Side-chain replacements in a nanobody against a DUF7673 domain-containing protein

The target is a DUF7673 domain-containing protein, or possibly one domain of it.

Target sequence: MPEDQLKNTLDELFQYQTERPAIRKAGIDALVRLVPVALRDTGQSGVVARFLLGLYNGPAHPFDLTELRRLDVGLFDDFIAVLRLDNTPEQEVHTYLPNGDAIWQELRGNWA

Starting nanobody, numbered sequentially rather than by an antibody scheme: EVQLVESGGGLVQAGGSLRLSCVASGITIDDSSMAWYRQPPGNERDWVATIIDDFTFYADSVKGRFTVSRDNAKNTLYLQMNSLEPEDTATYYCWDHNYDIWGQGTLVTVSS

Folding the sequences together gives this model.
């Protein structure tokens, strides 16, 4: 029914407006936590770096989903928060951080 | 109350040095993502430097001349500015990502 479709569309718009600020904050906070992990030399650094680069340029940096099995729970939860943010992109992932260009430039240099 | 207070600005001749301080109260800065920005007269606010954990990042225009650091015991973020140039003239602001708060700024004037 057209009336049912209109109501569902309006409900989805209200839900988006309500949830978006929290999703944005959680995703940006997660990005800030992931950056130092990606820049360090730990067993999980490569997985995090490839994830961040893939969000920036997927064709250049394909991500192997089985790498997610190597993450501890905290890092996995951070990945999910970033994916919720980027799933409905408002802007490029690196632009959520004021120093994003510098961060991704370093990531590309390390893992290109 | 959460507060950032900048100090250390002033008038300095080209080639000179200044050290800016940003004292935080009501929060602990030891793991925060923090940054320095500057706003030249009549211009937009520009990113200068960021510190995340142990990692530091700099705008190209200040690389090699400016150093960001923090002293956790004093809950203070620093910006050491060397080889100052007239184009460095601006109001310098300290910013904390976690709380999304700004200081009130400190004016740096570099004379030729």
């Amino acid at each position: 029914m057209p009336e049912d479709q209109l109501k569902n569309t309006l409900d989805e718009l209200f839900q988006y407006q309500t949830e978006r600020p929290a999703i944005r904050k959680a995703g940006i906070d997660a990005l800030v936590r992931l950056v130092p992990v990606a820049l360090r030399d730990t067993g999980q650094s490569g997985v995090v770096a490839r994830f961040l680069l893939g969000l920036y340029n997927g064709p250049a940096h394909p991500f192997d989903l089985t790498e997610l099995r190597r993450l501890d729970v905290g890092l996995f939860d951070d990945f999910i928060a970033v994916l919720r943010l980027d799933n409905t992109p408002e802007q490029e992932v690196h632009t959520y951080l004021p120093n994003g260009d510098a961060i991704w430039q370093e990531l590309r240099g390390n893992w290109a | 109350e959460v507060q950032l207070v900048e100090s250390g600005g002033g008038l300095v001749q080209a080639g000179g040095s200044l050290r800016l301080s940003c004292v935080a109260s009501g929060i602990t800065i030891d793991d925060s993502s923090m940054a320095w920005y500057r706003q030249p007269p009549g211009n937009e606010r520009d990113w200068v430097a960021t510190i995340i954990d142990d990692f530091t990042f700099y705008a190209d225009s200040v690389k090699g001349r400016f150093t960001v650091s923090r002293d956790n015991a004093k809950n203070t973020l620093y910006l050491q500015m060397n080889s100052l140039e007239p184009e460095d003239t601006a109001t310098y602001y300290c910013w904390d990502h976690n709380y999304d708060i700004w200081g009130q700024g400190t004016l740096v004037t570099v004379s030729s």

All structures and binding effects described here come from computation, and none has been measured.

1. The first replacement is F55V, in CDR2 of the starting design, which serves as the initial reference. The phenylalanine rests against target P36, L39 and R40. In terms of predicted binding, F55V is a step backward from the reference. The variant cannot be placed on the target with confidence, so its contacts are unknown. Valine is hydrophobic but short, and probably cannot cover the same surface as the ring.

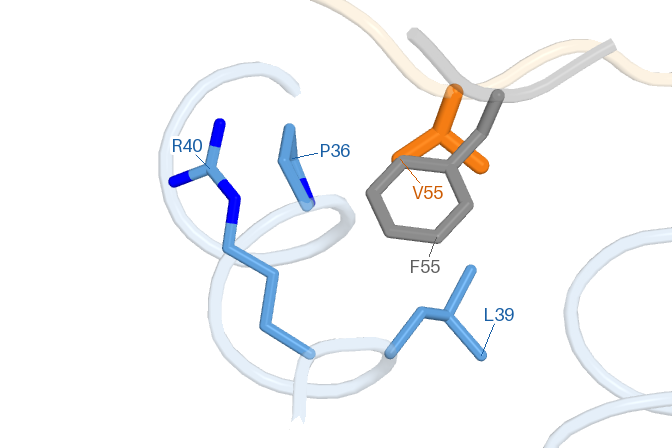
F55V beside target P36, L39 and R40, with the old side chain in gray, the new one in orange and target residues in blue. In every panel, a dashed line is a polar contact in that particular model; only those that persist from model to model count as bonds in the text.

2. This round combines F57Y in CDR2 with N98D in CDR3. Binder F57 lies against target L39, A102 and I103, while binder N98 only grazes target K25. With these replacements, the nanobody is expected to bind less strongly, and no reliable binding mode emerges. A hydroxyl may be unwelcome among the nonpolar neighbours of position 57, but the new charge at 98 could also be responsible.

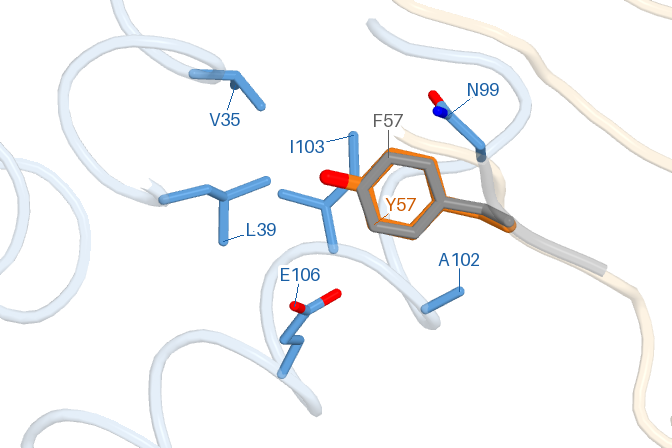
F57Y with target V35, L39, N99, A102, I103 and E106.

3. D54E lengthens a CDR2 side chain that forms a salt bridge with target R40. In silico, the replacement should raise affinity for the target. Glutamate makes the same salt bridge, so no new contact explains the gain. Its extra methylene may let the carboxylate meet the arginine with less strain. The D54E design becomes the reference.

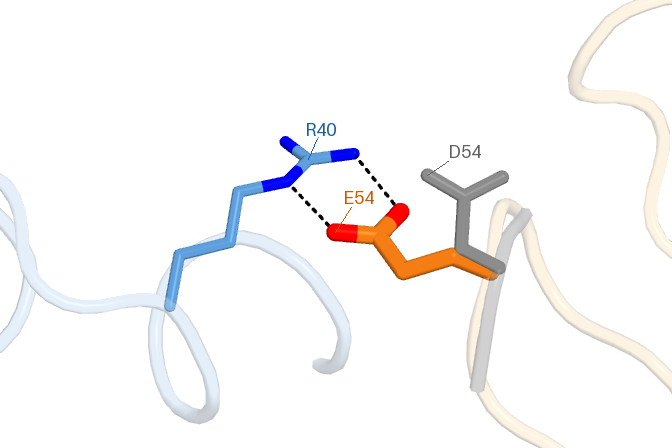
D54E with target R40.

4. E54R puts a basic residue in place of the glutamate paired with target R40. The predicted affinity shows a steep decline from the reference. The model finds no dependable arrangement for the complex. Charge reversal is the likely cause, since it removes an attraction and would bring two positive groups together. E54 stays.

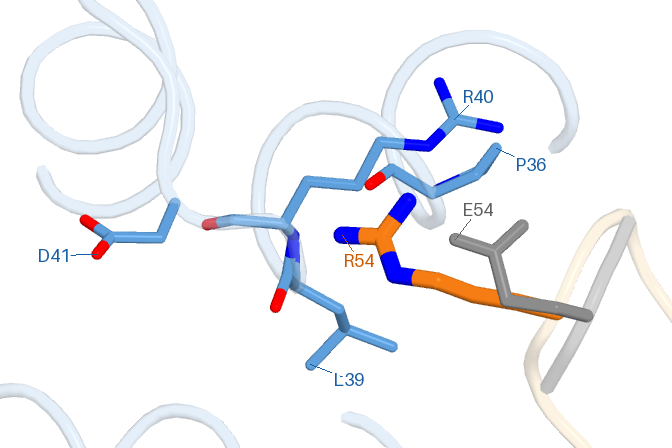
E54R, with the variant laid onto the earlier design's pose, near target P36, L39, R40 and D41.

5. Two CDR3 replacements come together, N98Y and Y99D. Neither original residue holds a steady contact with the target. Set against the reference, the variant is predicted to bind more tightly. Binder Y98 lies against target D29 and V32 and makes a hydrogen bond involving backbone with target K25. Binder D99 remains out of contact, and binder F57 loses touch with target A102. The tyrosine's added coverage of the target helix is a plausible source of the gain, although the two replacements are not tested separately. Both pass into the new reference.

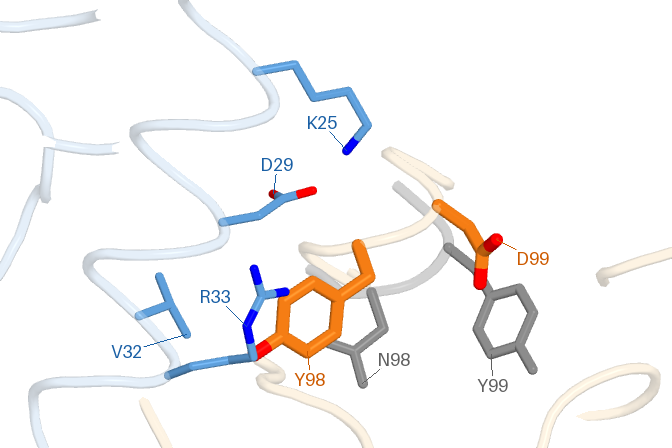
N98Y and Y99D with target K25, D29, V32 and R33.

6. Y58Q replaces a CDR2 tyrosine that has no lasting contact with the target. For computed binding, this is neither a clear gain nor a clear loss. The glutamine does not engage the target either, which probably explains the indifference. The reference keeps Y58.

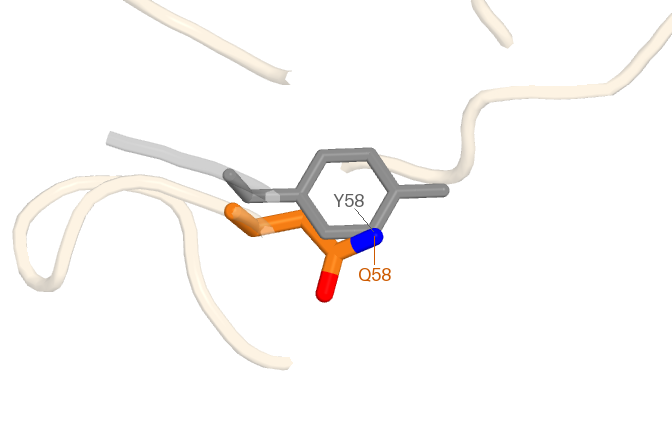
Y58Q, with no target residue close enough to be drawn.

7. H97Q alters a CDR3 histidine that touches target I28 and V32 and hydrogen-bonds to target D29. The edited nanobody is expected to bind about as strongly as the reference. Glutamine retains the V32 contact and, in place of the others, forms a backbone-mediated hydrogen bond with target K25. One polar interaction seems to compensate for another. H97 is retained.

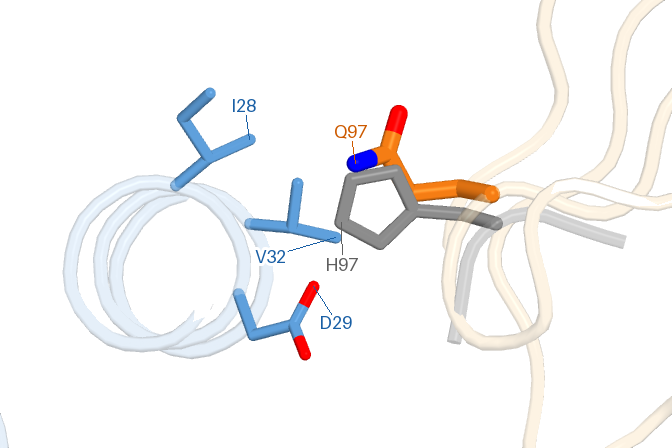
H97Q with target I28, D29 and V32.

8. F57T replaces the CDR2 ring that now sits against target L39, N99 and I103. In silico, it should lower affinity sharply, and the position of the variant on the target is uncertain. Threonine is small and partly polar, so it probably leaves the leucine and isoleucine without their hydrophobic partner. As a single replacement, it points directly to the importance of F57, which stays.

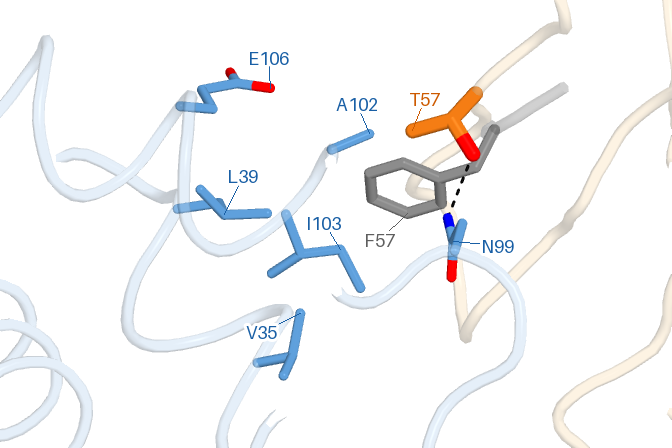
F57T with target V35, L39, N99, A102, I103 and E106.

9. F55I substitutes isoleucine for the phenylalanine that covers target P36, L39 and R40. Predicted affinity falls far below that of the reference, and the modelling yields no trustworthy complex. Together with the valine result, this suggests that hydrophobicity alone is insufficient. A flat ring can lie against a proline and along an arginine side chain in a way that a branched aliphatic group cannot.

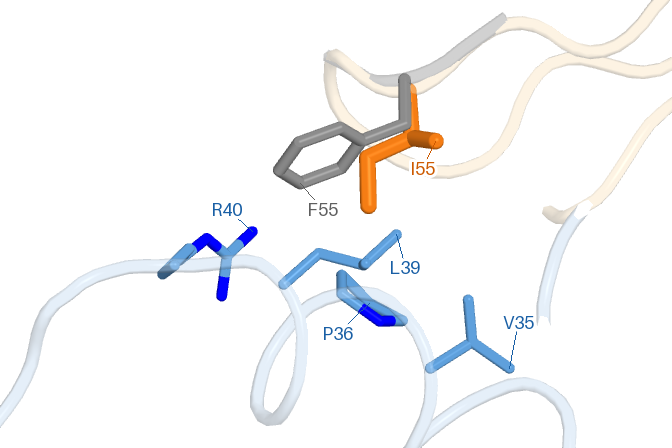
F55I, with the variant laid onto the earlier design's pose, near target V35, P36, L39 and R40.

10. This round pairs D53W in CDR2 with Y98Q in CDR3. Binder D53 touches target P36 and forms a salt bridge with R40, while binder Y98 meets target K25, D29 and V32. Compared with the reference, the variant is predicted to bind much more weakly. Its contacts cannot be assigned reliably. It gives up an acidic partner for R40 and a ring over V32, and either loss, or the bulk of tryptophan, could account for the result.

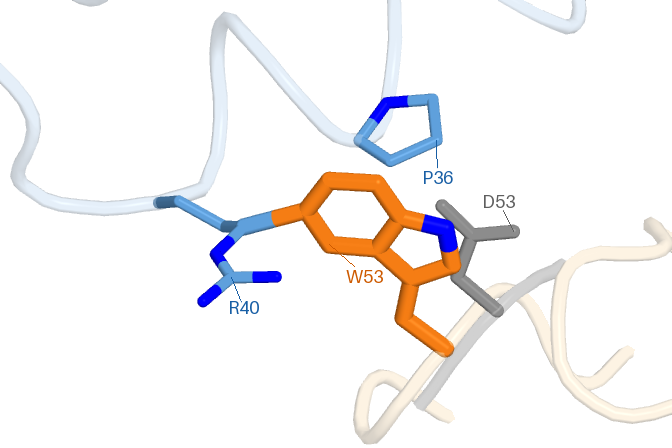
D53W with target P36 and R40.

11. E54P introduces proline where the CDR2 glutamate pairs with target R40. In terms of modelled binding, it is a large step backward. The nanobody adopts a different pose, in which the proline has no stable contact with the target. Losing the salt bridge is a likely reason, and the restricted backbone of proline may also reshape the loop.

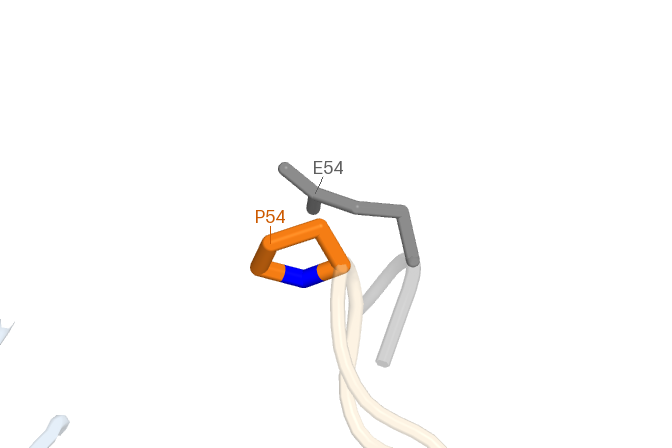
E54P, with the old binder laid onto the new pose and no target residue close enough to be drawn.

12. D53W and E54W replace both CDR2 acids that pair with target R40, the first of which also touches target P36. With two tryptophans here, the nanobody is expected to bind far less strongly, and it has no well-defined placement. Tryptophan can stack against arginine, but that apparently does not make up for two lost salt bridges. Crowding in the loop may contribute as well.

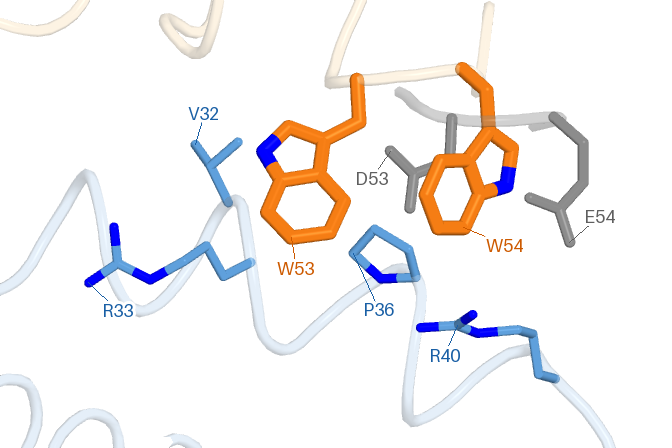
D53W and E54W with target V32, R33, P36 and R40.

13. F55Y and F57V change both CDR2 phenylalanines. The first contacts target P36, L39 and R40, and the second target L39, N99 and I103. In silico, the pair should reduce affinity greatly, and no convincing complex is obtained. Shrinking position 57 could be enough, as the threonine result suggests, so this round does not establish whether tyrosine is tolerated at 55. The reference is unchanged.

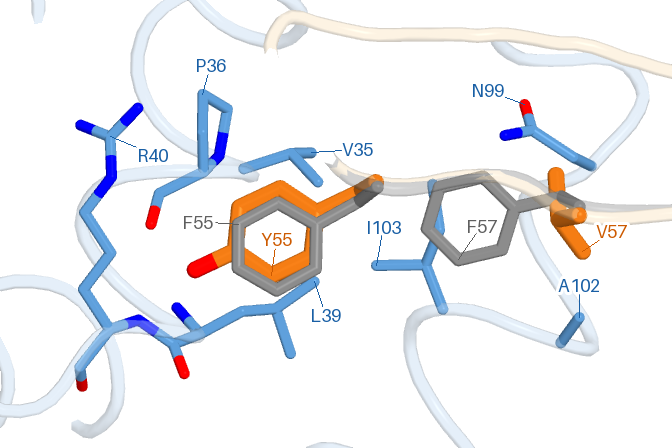
F57V and F55Y, with the variant laid onto the earlier design's pose, near target V35, P36, L39, R40, N99, A102 and I103.

14. T50Y enlarges a CDR2 residue that touches target N99. The computed affinity shows an improvement over the reference. The tyrosine lies against L97 and P98 in a target loop, and binder W95 also gains contact with that proline. Binder H97 gives up its hydrogen bond to target D29, forms one to the backbone of target Y96, and meets target L97. The larger side chain appears to help both CDR2 and CDR3 settle against this loop. The T50Y design becomes the reference.

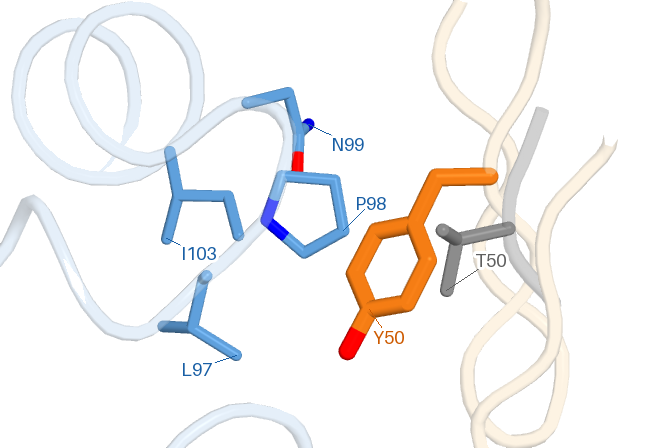
T50Y with target L97, P98, N99 and I103.

15. Y50F removes only the hydroxyl from the binder tyrosine resting on target L97 and P98. Relative to the reference, the variant is predicted to bind much more weakly. Phenylalanine still touches P98, but both it and binder H97 lose contact with target L97. The hydroxyl may supply reach or hold the ring in position. No hydrogen bond from it to the target is identified, however, so the contacts only partly explain so large a drop. Y50 stays.

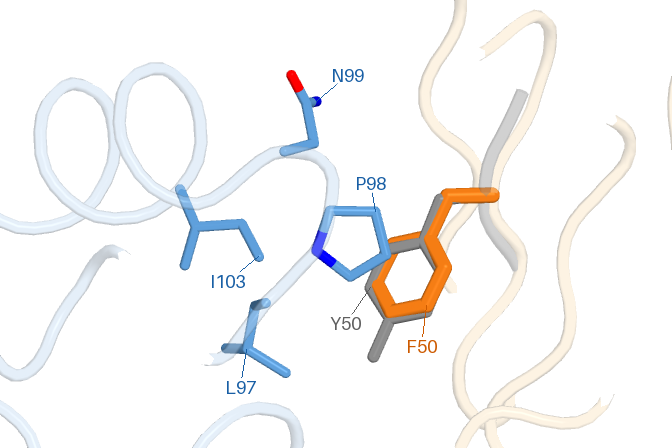
Y50F with target L97, P98, N99 and I103.

16. F55T places threonine at the CDR2 position facing target P36, L39 and R40. For predicted binding, it is a major setback, and the variant's binding mode is unresolved. Like valine and isoleucine, threonine branches close to the backbone and lacks a broad, flat face. The consistent response to all three suggests that this patch needs the shape of the ring.

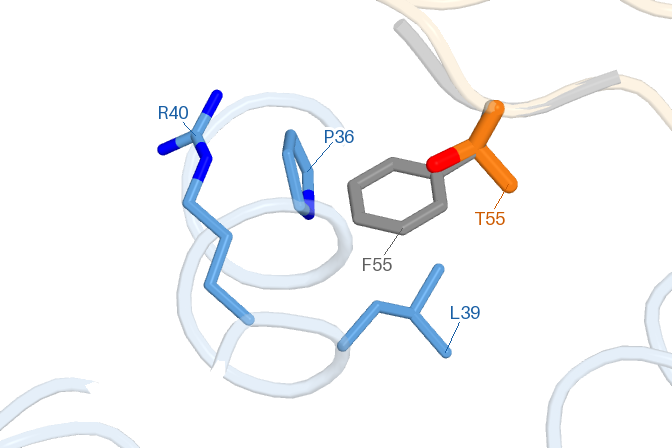
F55T, with the variant laid onto the earlier design's pose, near target P36, L39 and R40.

The best design overall is that of round 14, carrying T50Y, D54E, N98Y and Y99D. It is predicted to bind far better than the starting nanobody, and its interface is modelled with moderate confidence.

Final sequence: EVQLVESGGGLVQAGGSLRLSCVASGITIDDSSMAWYRQPPGNERDWVAYIIDEFTFYADSVKGRFTVSRDNAKNTLYLQMNSLEPEDTATYYCWDHYDDIWGQGTLVTVSS

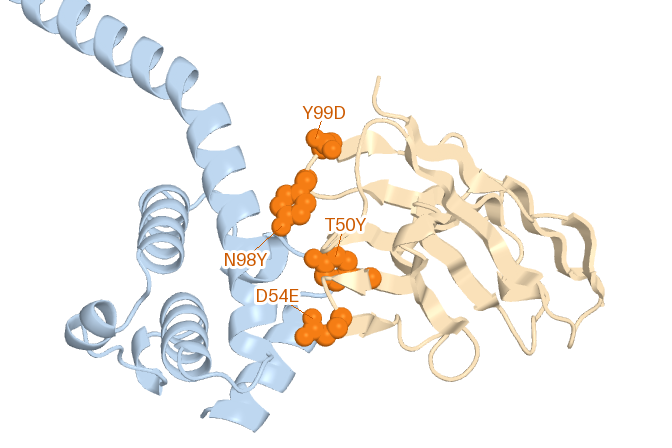
The whole final complex, with the target in pale blue, the binder in pale orange and the side chains that differ from the start as orange spheres.

Against this target, the predictions favor aromatic coverage of nonpolar patches, with acidic residues beside target R40. Phenylalanine is preferred at binder positions 55 and 57, where the rings share target L39 and extend to P36 and I103, respectively. Binder I52 adds hydrophobic contact with target V32, V35 and P36, though it is never varied. Binder D53 and E54 both pair with the arginine. Glutamate is favored over aspartate at 54, while the evidence for D53 comes only from combined replacements.

At the target loop containing L97 and P98, the predictions favor tyrosine specifically at binder position 50, with framework W47 and CDR3 W95 also touching the proline. Tyrosine at binder position 98, against target D29 and V32, is favored in combination with binder D99. Binder positions 58 and 97 accept glutamine with little predicted effect, although both are tested before Y50 is present and H97 changes partners.

The changes to avoid, according to the predictions, are branched side chains in place of the rings at binder positions 55 and 57, arginine or proline at 54, tryptophans in place of the acidic pair, and removal of the hydroxyl from Y50.